Replacements in an antibody Fv against a MoaD/ThiS family protein

The target was a MoaD/ThiS family protein from Chloroflexota: MASGVAASGDEVCVMLVKVELLGDLGKSTEGGDKKVDIEVDEGITVGEVLERLGVTREQTWNAAMNGNLAYSTDIVTKDATLIVFPPIAGG

The starting Fv, with its heavy chain (HC) and light chain (LC) each numbered sequentially, was: VH: EVQLVQSGAEVKKPGESLNISCKASGYTFTDGEIAWVRQLPGKGLEWMGIIFPSDSDTRYSPSFQGQVTISADKSISTAYLQWRSLKASDSAVYYCARGIGYGDTEDLWGRGTLVTVSS VL: QSVLTQPPSVSGAPGQRVTISCAGSSSNPGALNLVYWYQQLPGTAPKLLIYGNNKRASGVPDRFSGSKSGTSASLAITGLQAEDEADYYCQSFDLLLSFRIVFGTGTKVTVL

Every structure and binding effect described here was predicted by computer rather than measured.

1. Changing HC Asp31 to Ala and LC Leu34 to Phe was predicted to make binding no different. The alanine removed a negative charge near target Asp24, while the phenylalanine kept the contact with target Asn62 and reached Leu69. The starting design remained the incumbent, the best so far.

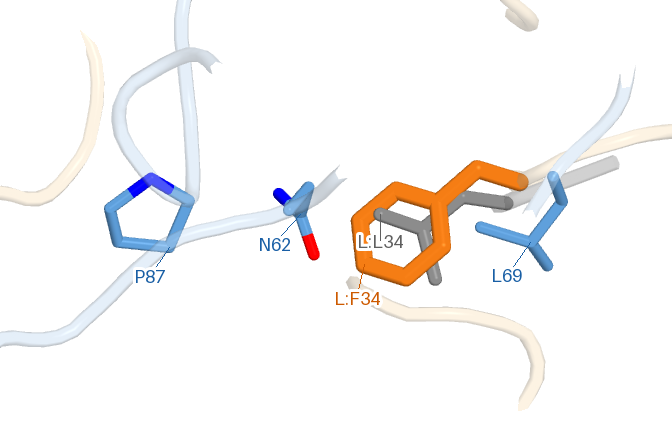
LC Leu34 to Phe, with the old side chain gray, the new one orange, and target Asn62, Leu69 and Pro87 blue. Throughout, dashed lines are the polar contacts of just the one model drawn; the text goes by what most predictions agree on, which may be fewer bonds.

2. LC Gly30 to Asn came up as possibly neutral for computed affinity. The glycine had no lasting partner, whereas the asparagine lay against target Asn68 and hydrogen-bonded to it. That bond may only have replaced one with water, and the incumbent stayed.

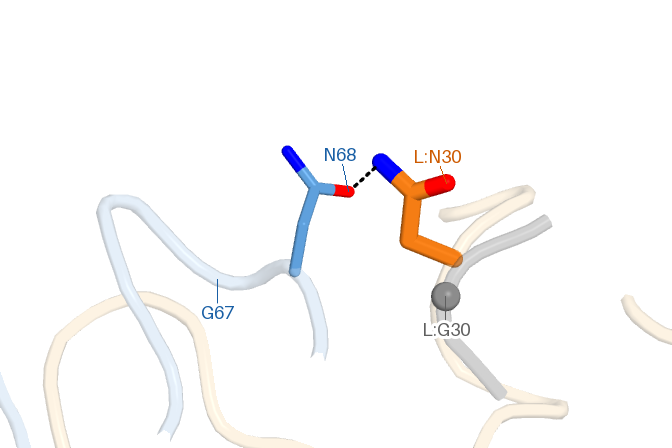
LC Gly30 to Asn, beside target Gly67 and Asn68.

3. With HC Asp57 to Asn and HC Gly99 to Ser, the predicted interaction suffered. The aspartate had formed a salt bridge with target Lys34, though near the like-charged Glu20, and the glycine had grazed target Pro87 and Ala89. The variant could not be placed reliably, so blaming the lost charge remained a guess.

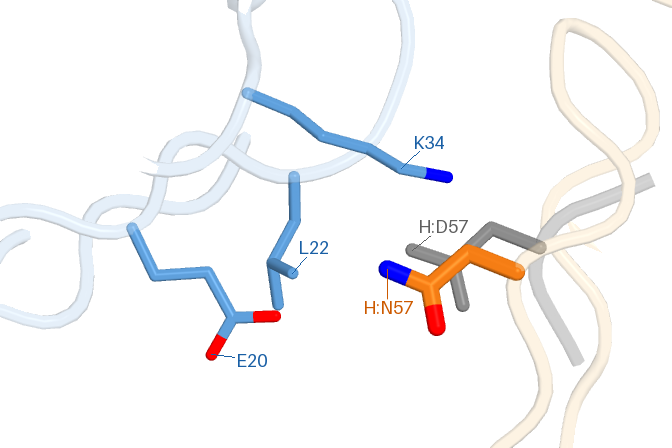
HC Asp57 to Asn, with target Glu20, Leu22 and Lys34.

4. Introduced together, LC Leu34 to Gly and LC Leu95 to Phe were a setback for modelled binding. LC Leu34 had rested on target Asn62, and LC Leu95 on target Ala64, Gly67 and Phe85. No trustworthy structure emerged to distinguish lost packing at one site from crowding at the other.

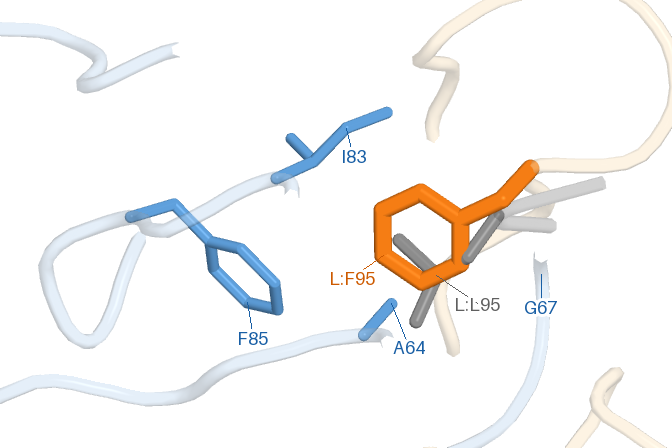
LC Leu95 to Phe, with target Ala64, Gly67, Ile83 and Phe85.

5. After LC Leu95 to Phe and LC Ile101 to Val, the modelled interface was plausibly as stable as before. The ring kept the leucine's partners and added target Leu69, while the valine settled against target Gly90. The incumbent stood, but this tolerance of phenylalanine suggested that LC Leu34 to Gly had caused the previous setback.

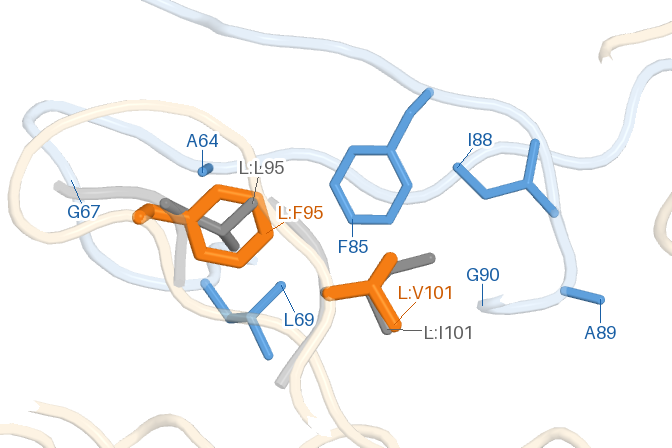
LC Leu95 to Phe and LC Ile101 to Val, with target Ala64, Leu69, Phe85 and Gly90.

6. With HC Phe52 to Leu and LC Leu34 to His, the predicted complex seemed far more loosely bound. HC Phe52 had covered target Leu22, Gly23 and Ile88, a nonpolar patch suited to a broad ring. Losing that ring may have mattered, as may a more polar residue beside target Asn62, but there was no dependable arrangement to inspect.

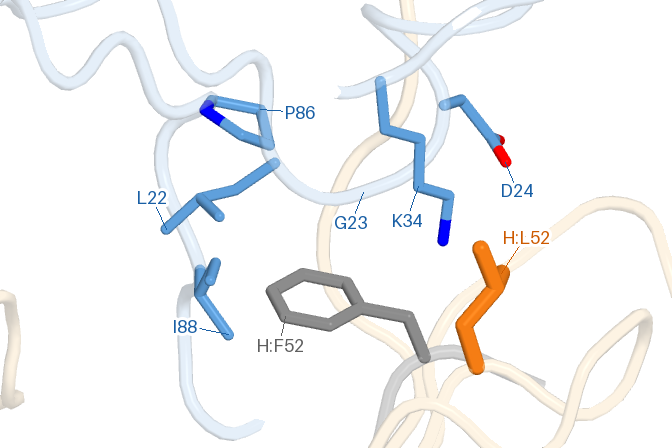
HC Phe52 to Leu, with target Leu22, Gly23 and Ile88.

7. On the prediction, HC Gly101 to Asp and HC Tyr102 to Arg left binding about the same. The old residues had only brushed target Pro87 and Pro86, respectively. The arginine formed a salt bridge with target Asp24 and the aspartate found no stable partner, so a new charge pair was not enough to displace the incumbent.

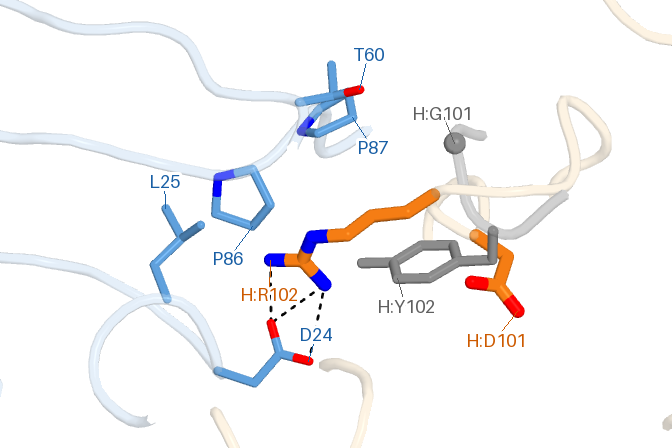
HC Tyr102 to Arg and HC Gly101 to Asp, with target Asp24, Pro86 and Pro87.

8. HC Ile100 to Met with LC Tyr36 to Gln registered as possibly inconsequential for predicted affinity. Methionine, like isoleucine, skimmed target Pro87. The glutamine gave up the tyrosine's hydrogen bond to the target Ile88 backbone and its packing against Ile88 and Ala89. The contacts did not explain why this cost so little.

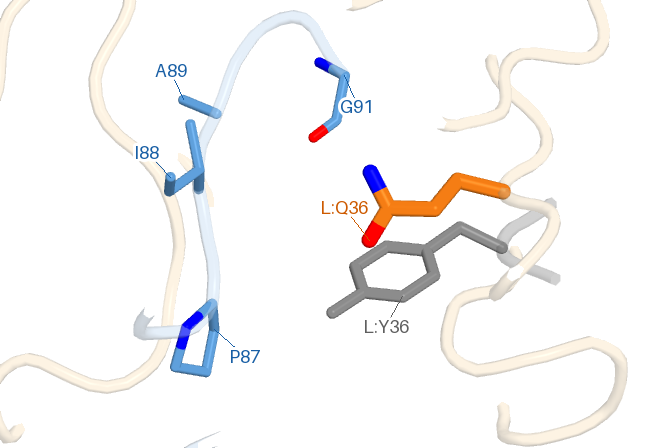
LC Tyr36 to Gln, with target Ile88, Ala89 and Gly91.

9. The computed interaction between the target and the HC Asp31 to Asn variant was essentially unaffected. The neutral amide removed a like charge near target Asp24 and scarcely met that residue. As with alanine earlier, the repulsion appeared unimportant, and the starting design was still the incumbent.

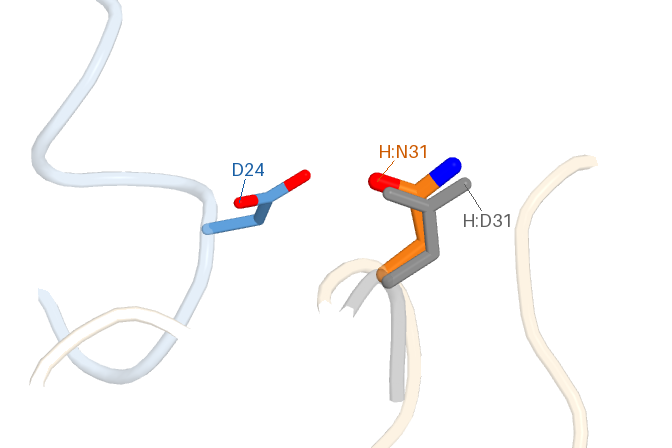
HC Asp31 to Asn, beside target Asp24.

10. Introduced into this binder, HC Ala97 to Arg was an improvement for predicted binding. The alanine had touched the target's last residue, Gly91; the arginine lay against target Gly90 and hydrogen-bonded to its backbone. A long donor plausibly suited a glycine tail, which offers little besides backbone. Elsewhere, HC Asp57 gained a hydrogen bond to the target Gly23 backbone. This variant became the incumbent.

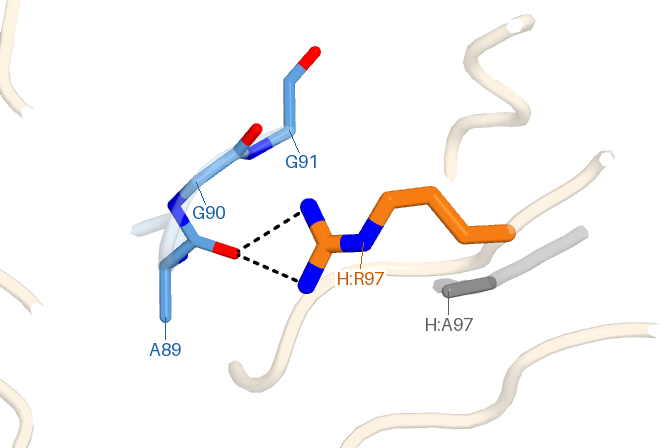
HC Ala97 to Arg, with target Ala89, Gly90 and Gly91.

11. After HC Tyr102 to Asp and LC Gly30 to Val, the modelled interface was plausibly more stable. The aspartate traded a glancing contact with target Ile88 for one with Pro87, and the valine lost the glycine's faint touch on target Gly67 and Asn68. Although HC Arg97 now also reached target Gly91, the contacts offered little explanation. Both replacements were carried forward.

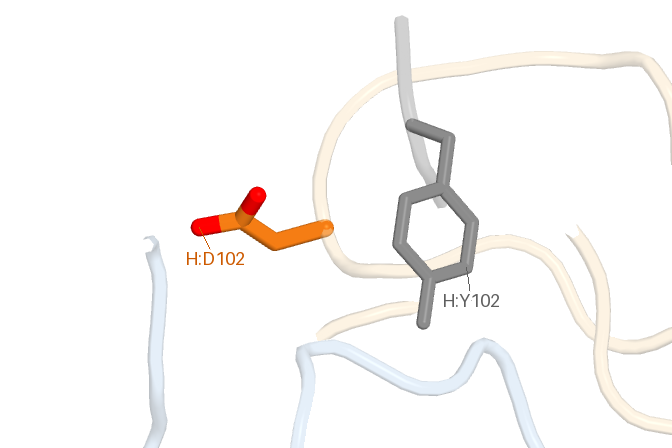
HC Tyr102 to Asp, with the old binder laid onto the new pose and no target residue near enough to draw.

12. With HC Glu33 to Tyr, HC Gly103 to Asp and LC Ile101 to Val, the computed complex seemed more tightly bound. The tyrosine kept the contact with target Ile88 and added a hydrogen bond to the Ala89 backbone, a natural job for a ring bearing a hydroxyl. The aspartate newly grazed target Pro87, and the valine stayed against target Gly91, joined by HC Trp47. All three entered the incumbent, with no way to divide the credit.

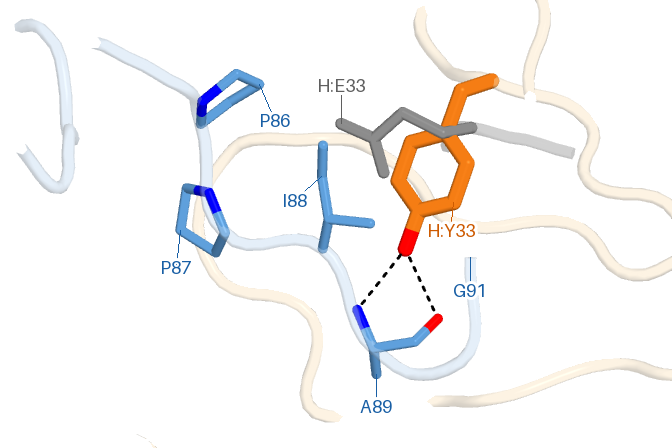
HC Glu33 to Tyr, with target Pro87, Ile88 and Ala89.

13. HC Arg59 to Met, LC Leu34 to Val and LC Leu95 to Gly were predicted to make binding far weaker. Methionine could supply neither the arginine's salt bridge to target Glu20 nor its hydrogen bond to the Leu21 backbone. The smaller LC residues also risked the packing against target Asn62, Leu69, Ala64 and Phe85. Without a credible structure, each replacement remained a suspect.

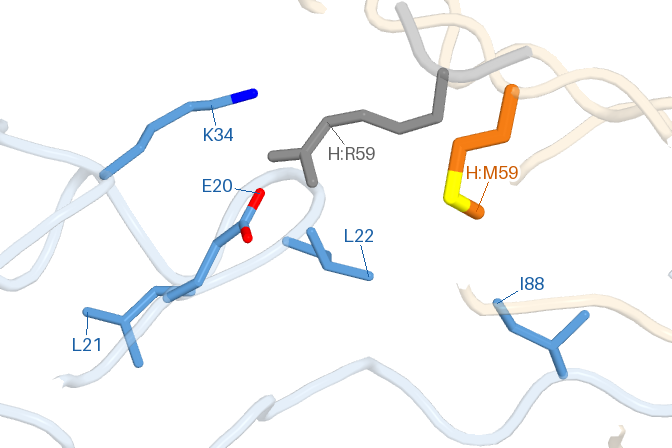
HC Arg59 to Met, with target Glu20, Leu21 and Leu22.

14. For LC Arg100 to Ala, the calculation suggested no real change in affinity. Neither side chain engaged the target consistently, so there was probably little to lose. The incumbent kept its arginine.

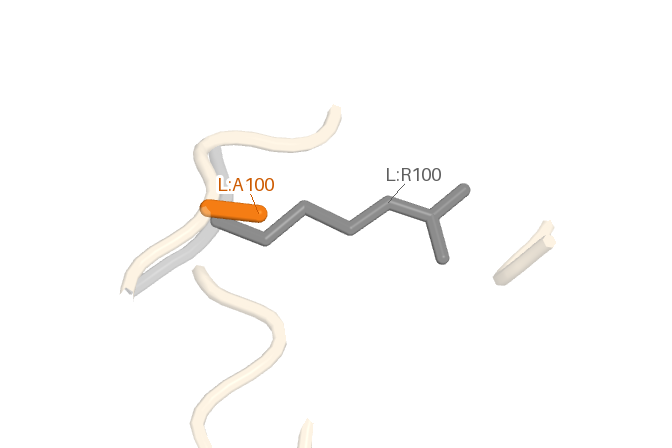
LC Arg100 to Ala, with no target residue close enough to show.

15. With HC Ala35 to Leu and LC Val30 to Leu, the predicted interaction suffered. In the incumbent, HC Ala35 met target Gly91, and LC Val30 had come to rest on target Gly67 and Asn68. Both leucines lost these contacts, and HC Trp47 lost its hydrogen bond to target Gly91. Extra bulk at HC position 35 may have displaced the tail, though that replacement was not isolated.

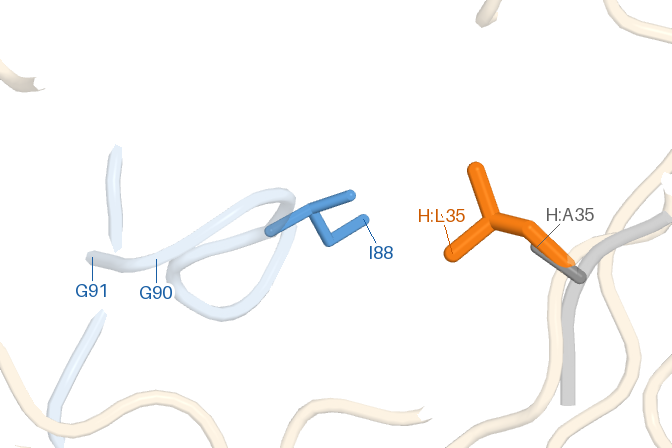
HC Ala35 to Leu, with target Ile88, Gly90 and Gly91.

16. Together, HC Asp55 to Ser, HC Arg97 to His and LC Leu95 to Asp were a large setback for expected binding. No reliable pose was found. Chemically, the variant removed a salt-bridge partner of target Lys34, shortened the donor to the target Ala89 backbone, and put a charge where leucine had met nonpolar target Ala64 and Phe85. Any of these could have contributed.

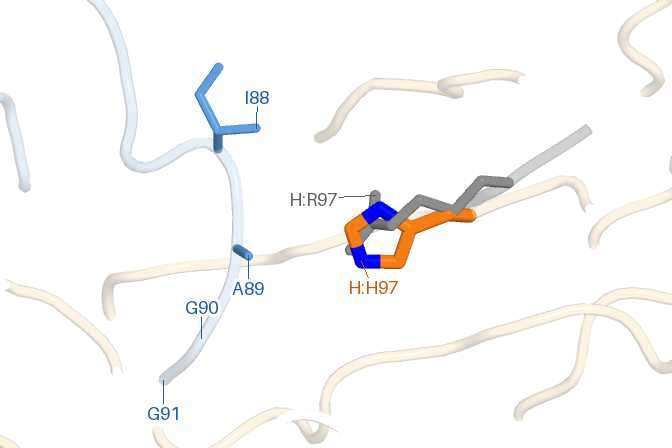
HC Arg97 to His, with target Ala89, Gly90 and Gly91.

17. After HC Ala35 to Phe, LC Pro29 to Trp and LC Gln91 to Ile, the modelled interface was plausibly far less stable. The phenylalanine met target Ile88 instead of Gly91, the tryptophan found no partner, and the isoleucine forfeited a hydrogen bond to the target Gly90 backbone. HC Trp47 and HC Arg97 also lost hydrogen bonds to the tail, again suggesting crowding.

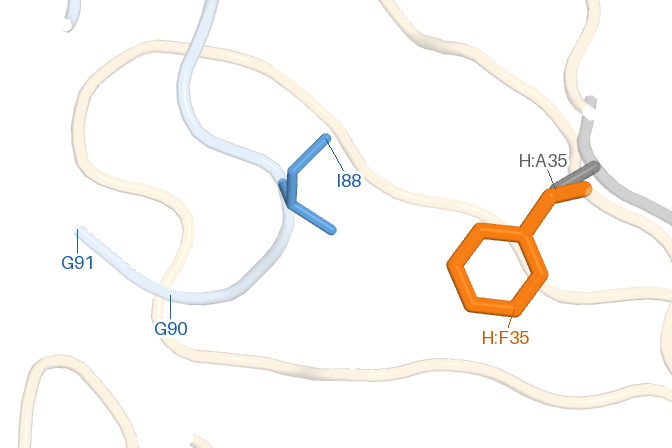
HC Ala35 to Phe, with target Ile88, Gly90 and Gly91.

18. With HC Arg97 to Glu, LC Tyr36 to Pro and LC Leu95 to Ile, the predicted complex seemed far more loosely bound. The binder shifted, and the glutamate, a poor match for backbone carbonyls, lost the arginine's hold on target Ala89 and Gly90. The proline met target Gly90 instead of Ile88 and Ala89, and the isoleucine met target Ile83 instead of Ala64 and Phe85. Their effects could not be separated.

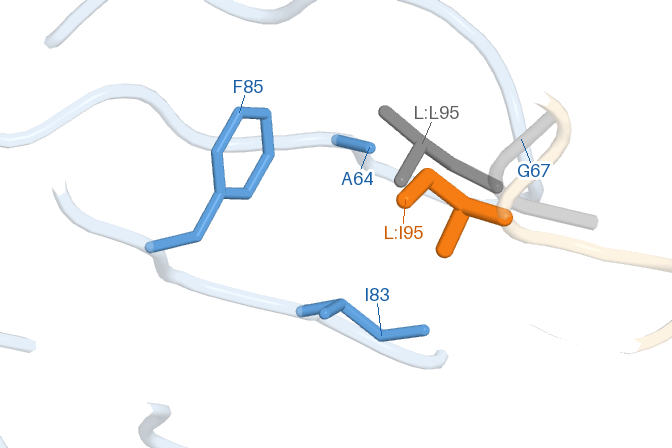
LC Leu95 to Ile, with target Ala64, Ile83 and Phe85.

The best design overall was variant 12: VH: EVQLVQSGAEVKKPGESLNISCKASGYTFTDGYIAWVRQLPGKGLEWMGIIFPSDSDTRYSPSFQGQVTISADKSISTAYLQWRSLKASDSAVYYCRRGIGDDDTEDLWGRGTLVTVSS VL: QSVLTQPPSVSGAPGQRVTISCAGSSSNPVALNLVYWYQQLPGTAPKLLIYGNNKRASGVPDRFSGSKSGTSASLAITGLQAEDEADYYCQSFDLLLSFRVVFGTGTKVTVL

It carried HC Glu33 to Tyr, HC Ala97 to Arg, HC Tyr102 to Asp, HC Gly103 to Asp, LC Gly30 to Val and LC Ile101 to Val. Its predicted binding was far better than the starting design's, with moderate confidence in the interface.

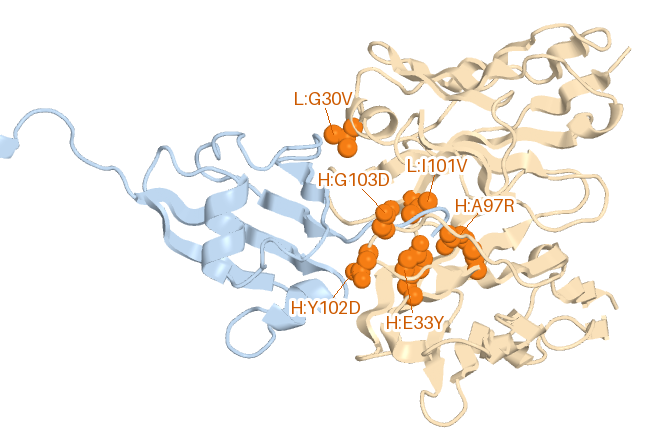
The whole final complex, with the target pale blue, the binder pale orange and side chains that differ from the start as orange spheres.

So what did this target want? The predictions favored a binder that enclosed its tail, Ile88 to Gly91, and offered hydrogen bonds to the backbone there. HC Arg97 had the clearest support, having helped on its own. HC Tyr33, HC Trp47, LC Tyr38 and LC Gln91 supplied further bonds, and a small HC Ala35 appeared to leave room.

Around the tail, the favored design set nonpolar side chains on nonpolar surfaces: HC Phe52 on target Leu22, LC Phe93 and LC Phe99 on target Phe85 and Ile88, and LC Leu34 and LC Leu95 on target Leu69 and Ala64, respectively. Phenylalanine was tolerated in place of either leucine. HC Arg59 paired with target Glu20, and HC Asp55 and HC Asp57 with target Lys34.

The predictions disfavored variants that removed those charges, enlarged HC Ala35, replaced HC Arg97, or shrank or polarized HC Phe52, LC Leu34 or LC Leu95, although every one of these warnings came from combined replacements.